An antibody Fv against a YCII-related domain protein

The target, a YCII-related domain-containing protein from Actinomycetes: MTAPSLPHNDTVFVLTVTYNAPLKRVDELLQAHRDWLDSHFSSGLFLASGPRVPRTGGVILARAADRADVEALILTDPFVLGGVAYYDIVQFHPTRGPFAEPLVTGATVEQA

The starting antibody Fv: VH: QVQLVQSGAEVKKPGASVKVSCKASGYTSEVYRMTWVRQAPGQGLEWMGWILNVNGKTNYAQRLQGRVTMTTDTSTSTAYMELRSLRSDDTAVYYCARGKIPLTREDLGLVPPWGQGTLVTVSS VL: DIQMTQSPSSLSASVGDRVTITCRASQSIEKFLNWYQQKPGKAPKLLISAASTLMSGVPSRFSGSGSGTDFTLTISSLQPDDFATYYCQQTDDDLPTFGQGTKLEIK

Predicted starting complex, target first:
Amino acid sequence: MTAPSLPHNDTVFVLTVTYNAPLKRVDELLQAHRDWLDSHFSSGLFLASGPRVPRTGGVILARAADRADVEALILTDPFVLGGVAYYDIVQFHPTRGPFAEPLVTGATVEQA
Amino acid sequence: QVQLVQSGAEVKKPGASVKVSCKASGYTSEVYRMTWVRQAPGQGLEWMGWILNVNGKTNYAQRLQGRVTMTTDTSTSTAYMELRSLRSDDTAVYYCARGKIPLTREDLGLVPPWGQGTLVTVSS
Amino acid sequence: DIQMTQSPSSLSASVGDRVTITCRASQSIEKFLNWYQQKPGKAPKLLISAASTLMSGVPSRFSGSGSGTDFTLTISSLQPDDFATYYCQQTDDDLPTFGQGTKLEIK
Repeated sequence: MTAPSLPHNDTVFVLTVTYNAPLKRVDELLQAHRDWLDSHFSSGLFLASGPRVPRTGGVILARAADRADVEALILTDPFVLGGVAYYDIVQFHPTRGPFAEPLVTGATVEQA
Repeated sequence: QVQLVQSGAEVKKPGASVKVSCKASGYTSEVYRMTWVRQAPGQGLEWMGWILNVNGKTNYAQRLQGRVTMTTDTSTSTAYMELRSLRSDDTAVYYCARGKIPLTREDLGLVPPWGQGTLVTVSS
Repeated sequence: DIQMTQSPSSLSASVGDRVTITCRASQSIEKFLNWYQQKPGKAPKLLISAASTLMSGVPSRFSGSGSGTDFTLTISSLQPDDFATYYCQQTDDDLPTFGQGTKLEIK
């Protein structure tokens, strides 16, 4: 089996997750959410993610062809399906900085 | 014109079962959560549970656990609520309610439509 | 279970009056409270979510406030269409319980 190829594009999405439920309900879904993240890291659609400071949600960096693809993807998030979070979606062209090209091409940064 | 249309009134004896349907029309989203709420005559509202259509996941009020089953049929855009082992205190108007699953902040402001209600009377 | 107590159980008011309905939770529910309006023979309608967020298409004379255990629904200038029963509902846990309702009648 081969991983699906990612669409060529020059944009990246910043997905800001905001909790809209008590943290106890968020925590009940947290492992399912992490498993969902891991599946999309494995496919190469998600580039990075992490919790917000303070703990009000999270941020995900994603590559996708357009906003409709991102909306379809985040509809499968256990947090969204469970009604504990919503997203703000920002699309941008990475054009400056040492990570601009790797973000667009999807190249894995190796070697240390 | 977004609408939820429920099945007609029913009269049942104690110990029987009832299955109320809720058919959606005018919706553009294929992913939804259907919530069921009931109201005994002259009484307040009681949350019963919900079903998420994409995976069949349910969450039922603990008081009803073991007696209620919620299902969906995507091909007919219809949700069902079945209540078994009926008792006289199950006499109520049963409502379904459905809204778009919120993705963004703007979605949080959308008012979910409700069905017209289905009267279920349980009497000997 | 989280108990929701509304006050008053009923009240009479005139068109143009300012009306206040309160809801108290038996434990903190932060801001996770909804307000509904229900007219006789009709399904409930969600007016306010998250204590103070006005739903789309709901008139601006409706407002909600509060957090923790004490919450208020306010109608700033009562209109004929506002005579109904009002319910609060907590959404803090897996058993989203309703208050017993407040019936608002024309004086």

The site joins a helical patch of the target (E71, I74, L75, V80, L81), a neighboring strand (A85 to I89) and the stretch from N20 to R25. The antibody's heavy chain (HC) meets the helical patch and the strand, chiefly through CDR-H3, while HC V54 and its neighbors reach target L81. In the light chain (LC), F32 lies against target N20, A21 and P22, and D92 forms a salt bridge with target K24. Residues are numbered sequentially along each chain, without an antibody numbering scheme.

All structures here are computed models, so every effect on binding is a prediction and none a measurement. Each mutant is built on and compared with the working design, the best found up to that point.

Mutant 1. HC L108E replaces a CDR-H3 leucine that rests against target Y86. Incorporating it is predicted to reduce affinity sharply, and the starting design is kept. The mutant has no reliable bound model. Leucine can cover an aromatic ring cheaply, whereas glutamate would probably have to shed water there with nothing to compensate its charge.

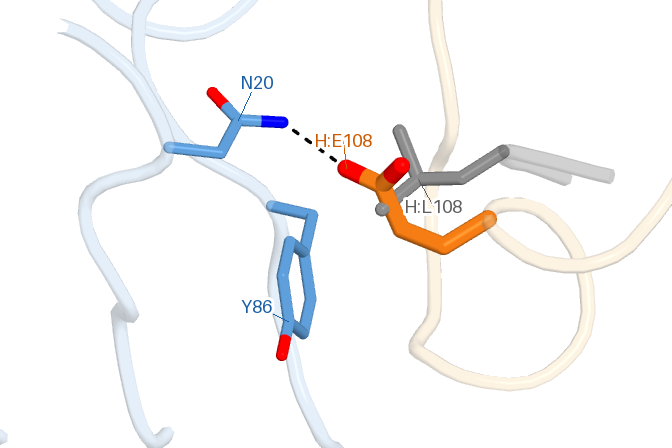
HC L108E near target N20 and Y86, with the old side chain in gray, the new one in orange and target residues in blue. These views use one predicted model apiece and draw its polar contacts as dashes; a bond that most other predictions lack is treated as absent in the text.

Mutant 2. HC V31L + HC L103T changes two nonpolar contacts. HC V31 touches target L75, while HC L103 lies among target E71, I74 and L75 and makes a main-chain hydrogen bond with target Y87. The predicted outcome is a loss of binding, and the pair is dropped. The complex cannot be modeled with confidence. Threonine may bring an unsatisfied hydroxyl into the patch, or the larger leucine may crowd target L75; the two effects cannot be separated.

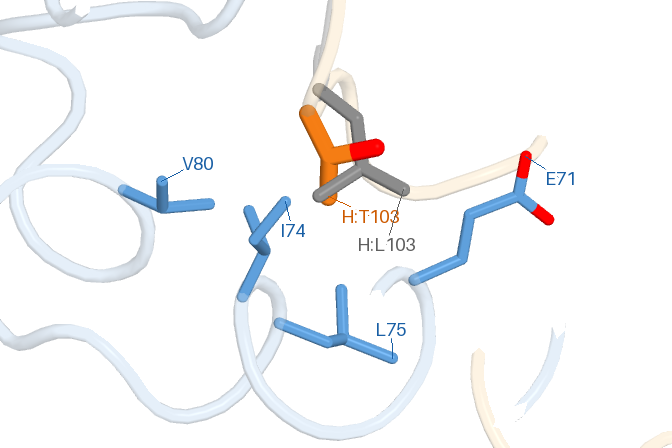
HC L103T with target E71, I74, L75 and V80.

Mutant 3. HC L103M alters the same leucine on the helical patch, this time alone. Swapping it in is expected to leave the antibody about as good a binder, so the working design stands. Methionine keeps target I74 and L75 and the main-chain bond to target Y87. It gives up target E71, and HC I101 loses touch with target L75. A flexible nonpolar chain appears to be an adequate substitute here.

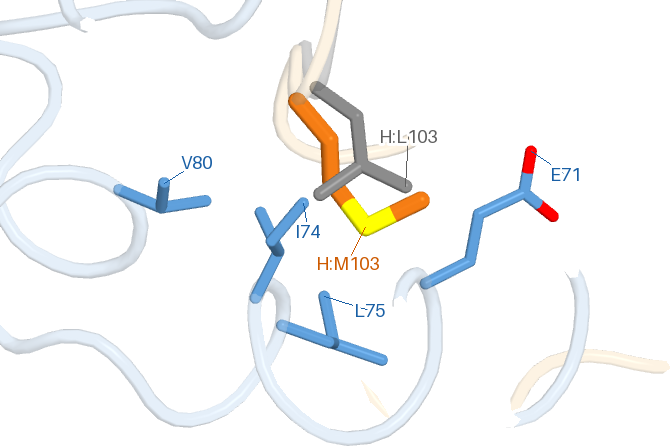
HC L103M with target E71, I74, L75 and V80.

Mutant 4. The change is HC R33I + HC L52V. The arginine hydrogen-bonds to the backbone of target L81, and the leucine leans against that same residue. The predicted hold on the target is looser, and neither substitution is kept. No dependable pose emerges. Isoleucine cannot donate the arginine's side-chain hydrogen bond, and valine has less reach than leucine, so either could weaken this edge of the site.

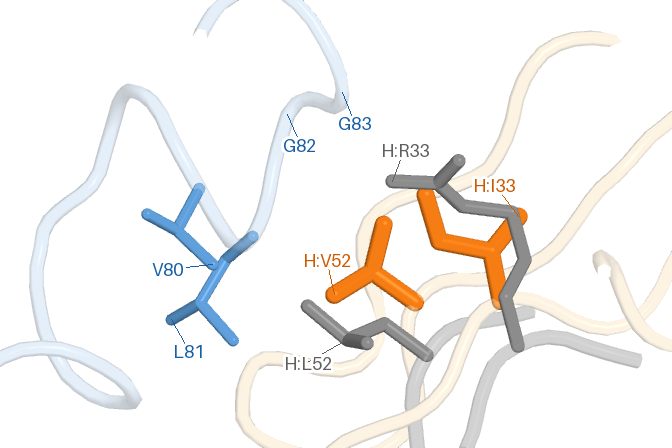
HC L52V and HC R33I laid onto the earlier design's pose, with target V80, L81, G82 and G83.

Mutant 5. HC L52M + HC L103I + HC T104I + HC L108S replaces the leucines facing target L81, the helical patch and target Y86, along with a threonine that grazes target R67, Y86 and Y87. Incorporating the set is predicted to reduce affinity greatly, and it is discarded. Its placement on the target is uncertain. Serine at HC 108 would remove nonpolar cover from target Y86, which fits mutant 1, although any of the other substitutions may contribute.

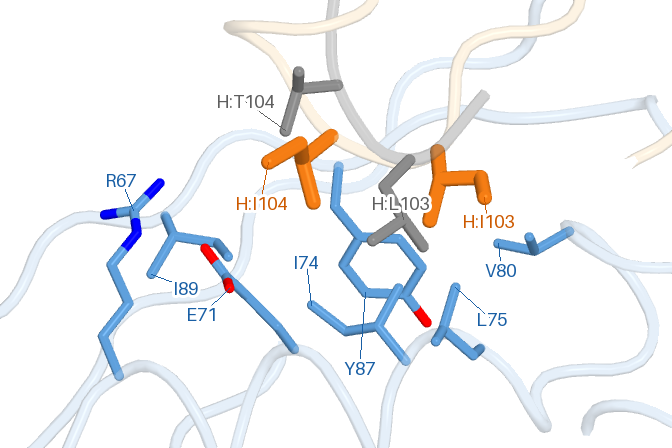
HC L103I and HC T104I with target R67, E71, I74, L75, V80, Y87 and I89.

Mutant 6. HC P102L + HC L103F + HC L108M + LC D94E again changes the leucines on the helical patch and target Y86. HC P102 only brushes target V80 and A85, as LC D94 does target R25. The computed outcome is a large loss of binding, leaving the working design unchanged. Without a trustworthy pose, the cause is open. The HC substitutions are all nonpolar, which suggests that shape matters as well as hydrophobicity; the phenylalanine may be too bulky.

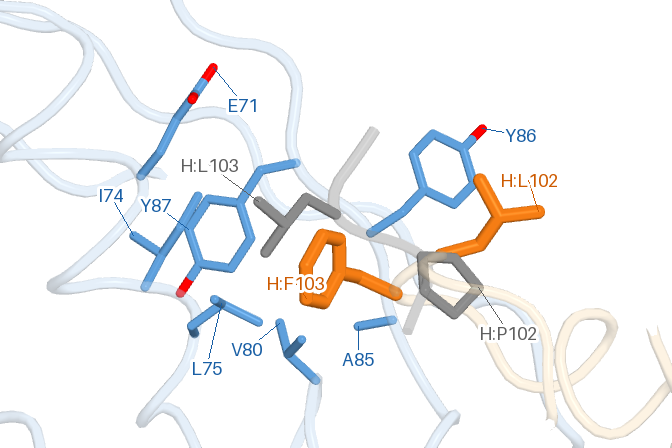
HC L103F and HC P102L laid onto the earlier design's pose, with target E71, I74, L75, V80, A85, Y86 and Y87.

Mutant 7. HC R33N + HC I101Y + LC D93Y + LC D94N involves the arginine bonded to target L81 and an isoleucine seated against target L75 and V80. LC D93 skims target K24 and R25, and LC D94 skims the latter. Swapping these in is predicted to leave a much weaker binder, and none is retained. The models settle on no convincing complex. Asparagine may fall short of the target backbone, tyrosine may overfill the isoleucine's place, and losing the aspartates removes negative charge near basic target residues. No single cause is isolated.

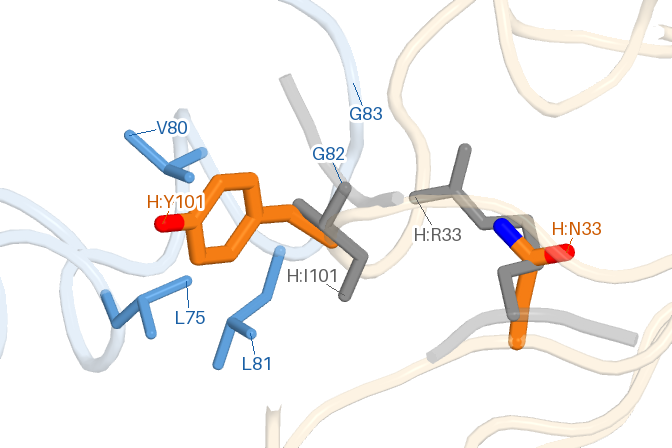
HC I101Y and HC R33N laid onto the earlier design's pose, with target L75, V80, L81, G82 and G83.

Mutant 8. The change is HC L103K, at the leucine that contacts target E71, I74 and L75. The predicted hold is far looser, and the starting design remains in place. No credible pose is found. Although target E71 might seem a partner for lysine, methionine of similar length is tolerated, so the likely problem is a charge forced against target I74 and L75.

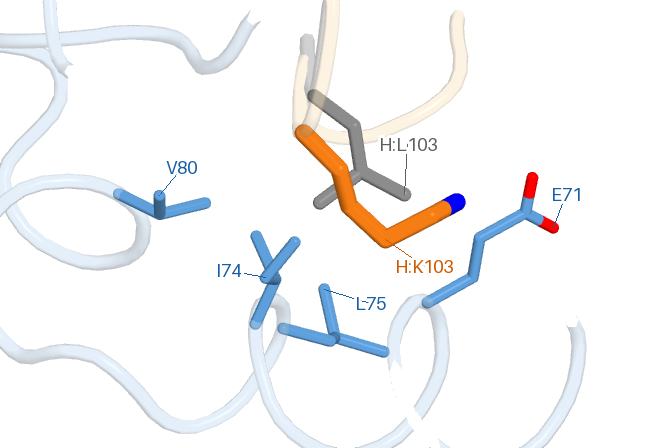
HC L103K with target E71, I74, L75 and V80.

Mutant 9. HC L52Q replaces the CDR-H2 leucine beside target L81. Incorporating it is predicted to boost affinity, and this mutant becomes the working design. Glutamine trades the nonpolar contact for a hydrogen bond to the backbone of target L81. The end of a helix often leaves main-chain groups unpaired, which may explain why an amide suits a position facing a hydrophobic residue.

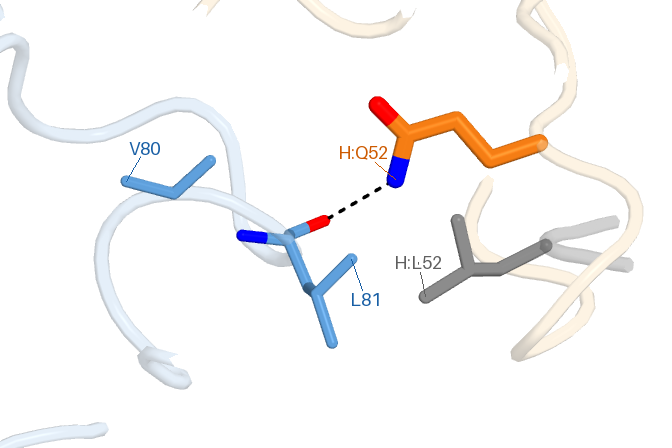
HC L52Q with target V80 and L81.

Mutant 10. In HC G99E + LC D92Y, the glycine has no lasting target contact, and the aspartate, in the current model, only grazes target N20. The predicted outcome is a gain in binding, and both substitutions are carried forward. LC Y92 lies against target P22 and hydrogen-bonds through its backbone to target R25, while HC E99 stays out of contact.

The pose also shifts. HC R105 gains a salt bridge with target D88, LC F32 settles against target N20, and HC I101 gains target V80 while leaving L75. Aromatic rings pair well with proline, making the tyrosine a plausible contributor, but the glutamate could act indirectly through the shape of CDR-H3.

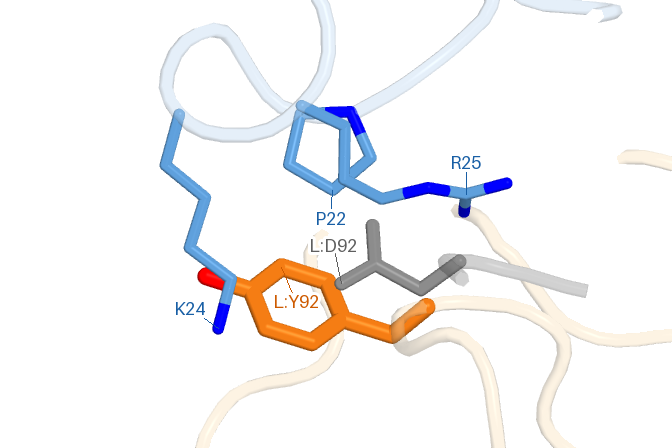
LC D92Y with target P22, K24 and R25, the old binder laid onto the new pose.

Mutant 11. HC V111I enlarges a CDR-H3 residue that makes no steady contact with the target. Swapping it in is expected to leave an equally good binder, and the working design keeps its valine. Isoleucine does not reach the target either, so the added carbon probably has little to act on.

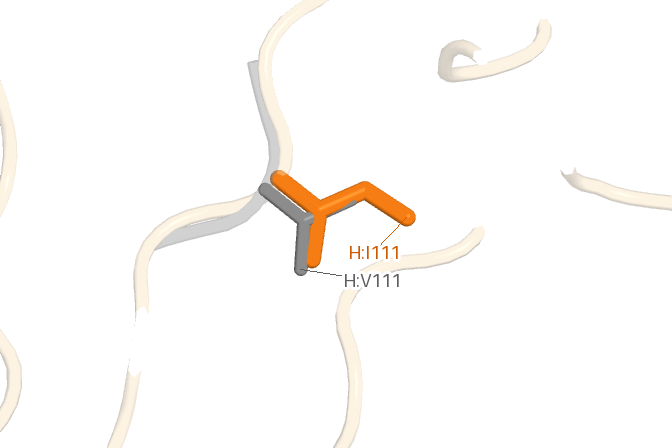
HC V111I, with no target residue close enough to be drawn.

Mutant 12. The change is HC L103F + LC T91I. The leucine now touches target E71, I74, L75 and V80 and retains its main-chain bond to target Y87; the threonine's backbone bonds to target R25. The predicted hold is looser, and the pair is set aside. Both new residues preserve all these contacts, which therefore do not explain the loss. A strained fit of the ring would agree with mutant 6, but the isoleucine could equally be responsible.

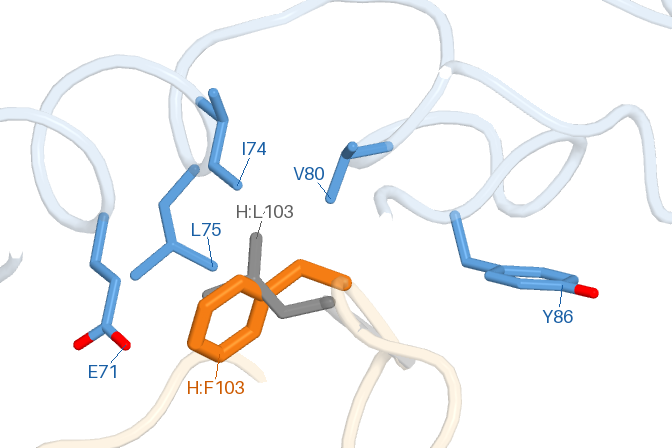
HC L103F with target E71, I74, L75, V80 and Y86.

Mutant 13. LC L95P replaces a CDR-L3 leucine with no persistent target contact. Incorporating it is predicted to leave affinity essentially unaltered, and it is not adopted. The proline also stays clear of the target, and the loop seems to accept its more restricted backbone.

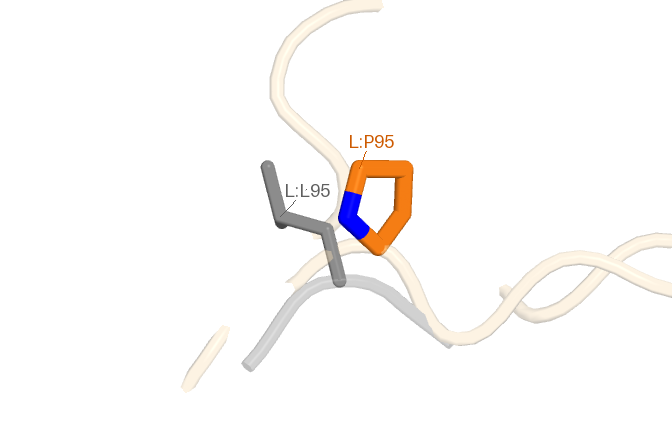
LC L95P, with no target residue close enough to be drawn.

Mutant 14. HC P102I + HC L103V + HC G109P + HC V111I lies wholly within CDR-H3. HC P102 lightly touches target V80, A85 and Y86, HC L103 occupies the helical patch, and the other two make no steady contact. The computed outcome is a gain in binding, and the whole set enters the working design.

HC I102 now sits against target Y86. HC V103 gives up target E71 but keeps I74, L75, V80 and the main-chain bond to Y87. HC R33 recovers its bond to the backbone of target L81, which had lapsed. Beta-branched residues favor an extended backbone and may suit pairing with the target strand, while HC P109, still out of contact, may stiffen the loop. HC V111I is neutral alone, but credit cannot be divided among the rest.

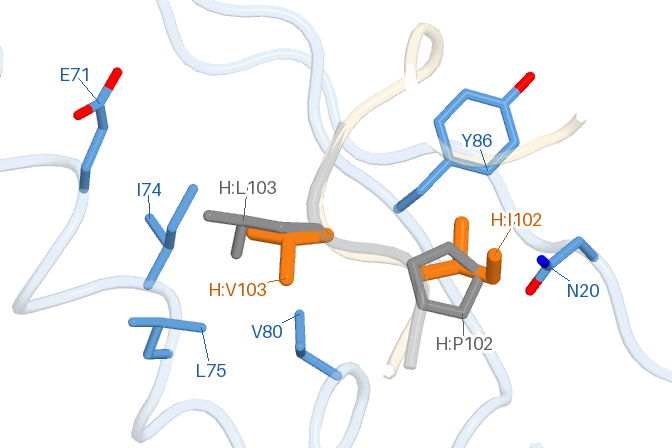
HC L103V and HC P102I with target N20, E71, I74, L75, V80 and Y86.

Mutant 15. HC E30T + HC Q52L + HC T104R + HC E106S replaces two glutamates that have no steady target contact, the glutamine that now just brushes target L81, and a threonine at the fringe of target Y86, Y87 and I89. Swapping these in is predicted to leave a far weaker binder, and the working design is retained.

HC T30 and HC S106 remain out of contact. HC R104 forms a salt bridge with target E71, bonds to the backbone of target Y87 and lies against Y87 and I89, but it also approaches the like charge of target R67. HC L52 returns to target L81, and HC R33 loses its bond there. Charge repulsion and the reversal of mutant 9 may together outweigh the added contacts.

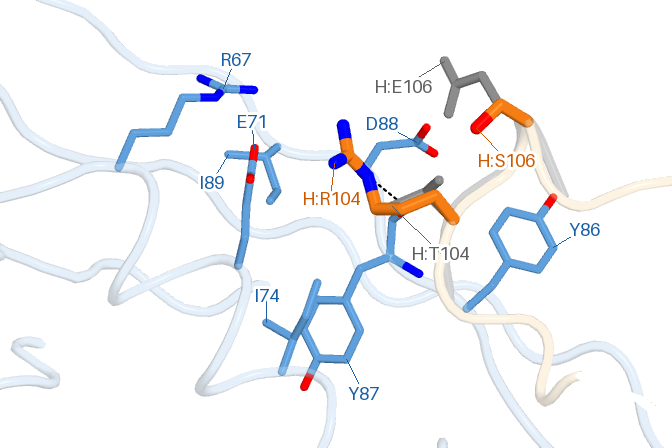
HC T104R and HC E106S with target R67, E71, I74, Y86, Y87, D88 and I89.

The best design overall is mutant 14, which carries HC L52Q + HC G99E + HC P102I + HC L103V + HC G109P + HC V111I + LC D92Y. Its interface is modeled with confidence, and it is predicted to bind far better than the starting Fv.

Its sequence is: VH: QVQLVQSGAEVKKPGASVKVSCKASGYTSEVYRMTWVRQAPGQGLEWMGWIQNVNGKTNYAQRLQGRVTMTTDTSTSTAYMELRSLRSDDTAVYYCAREKIIVTREDLPLIPPWGQGTLVTVSS VL: DIQMTQSPSSLSASVGDRVTITCRASQSIEKFLNWYQQKPGKAPKLLISAASTLMSGVPSRFSGSGSGTDFTLTISSLQPDDFATYYCQQTYDDLPTFGQGTKLEIK

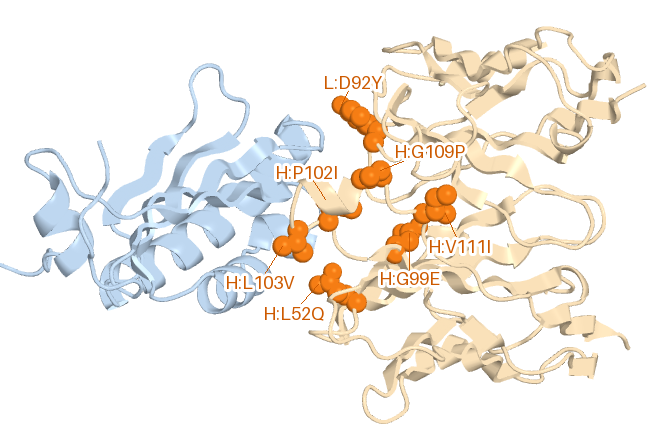
The whole final complex, with the target in pale blue, the binder in pale orange and side chains that differ from the start as orange spheres.

For this target, the predictions favor a nonpolar CDR-H3 core. HC 103 takes a moderately sized aliphatic side chain against target I74, L75 and V80, while its backbone pairs with target Y87. Isoleucine at HC 101 covers target V80, and isoleucine at HC 102 and leucine at HC 108 cover target Y86. Arginine at HC 105 bonds to target Y86 and pairs with D88.

At the edges, the models favor side chains able to hydrogen-bond to the backbone of target L81: arginine at HC 33 and glutamine at HC 52, although only the arginine holds that bond in the final model. Aromatic residues at LC 32 and LC 92 meet target P22, while the backbones of LC 91 and LC 92 and the aspartate at LC 94 engage target R25.

The clearest predicted liabilities are lysine at HC 103 and glutamate at HC 108, both charges in nonpolar contacts. Phenylalanine at HC 103, replacement of HC R33 and arginine at HC 104 near target R67 also warrant caution, though each is seen only alongside other substitutions.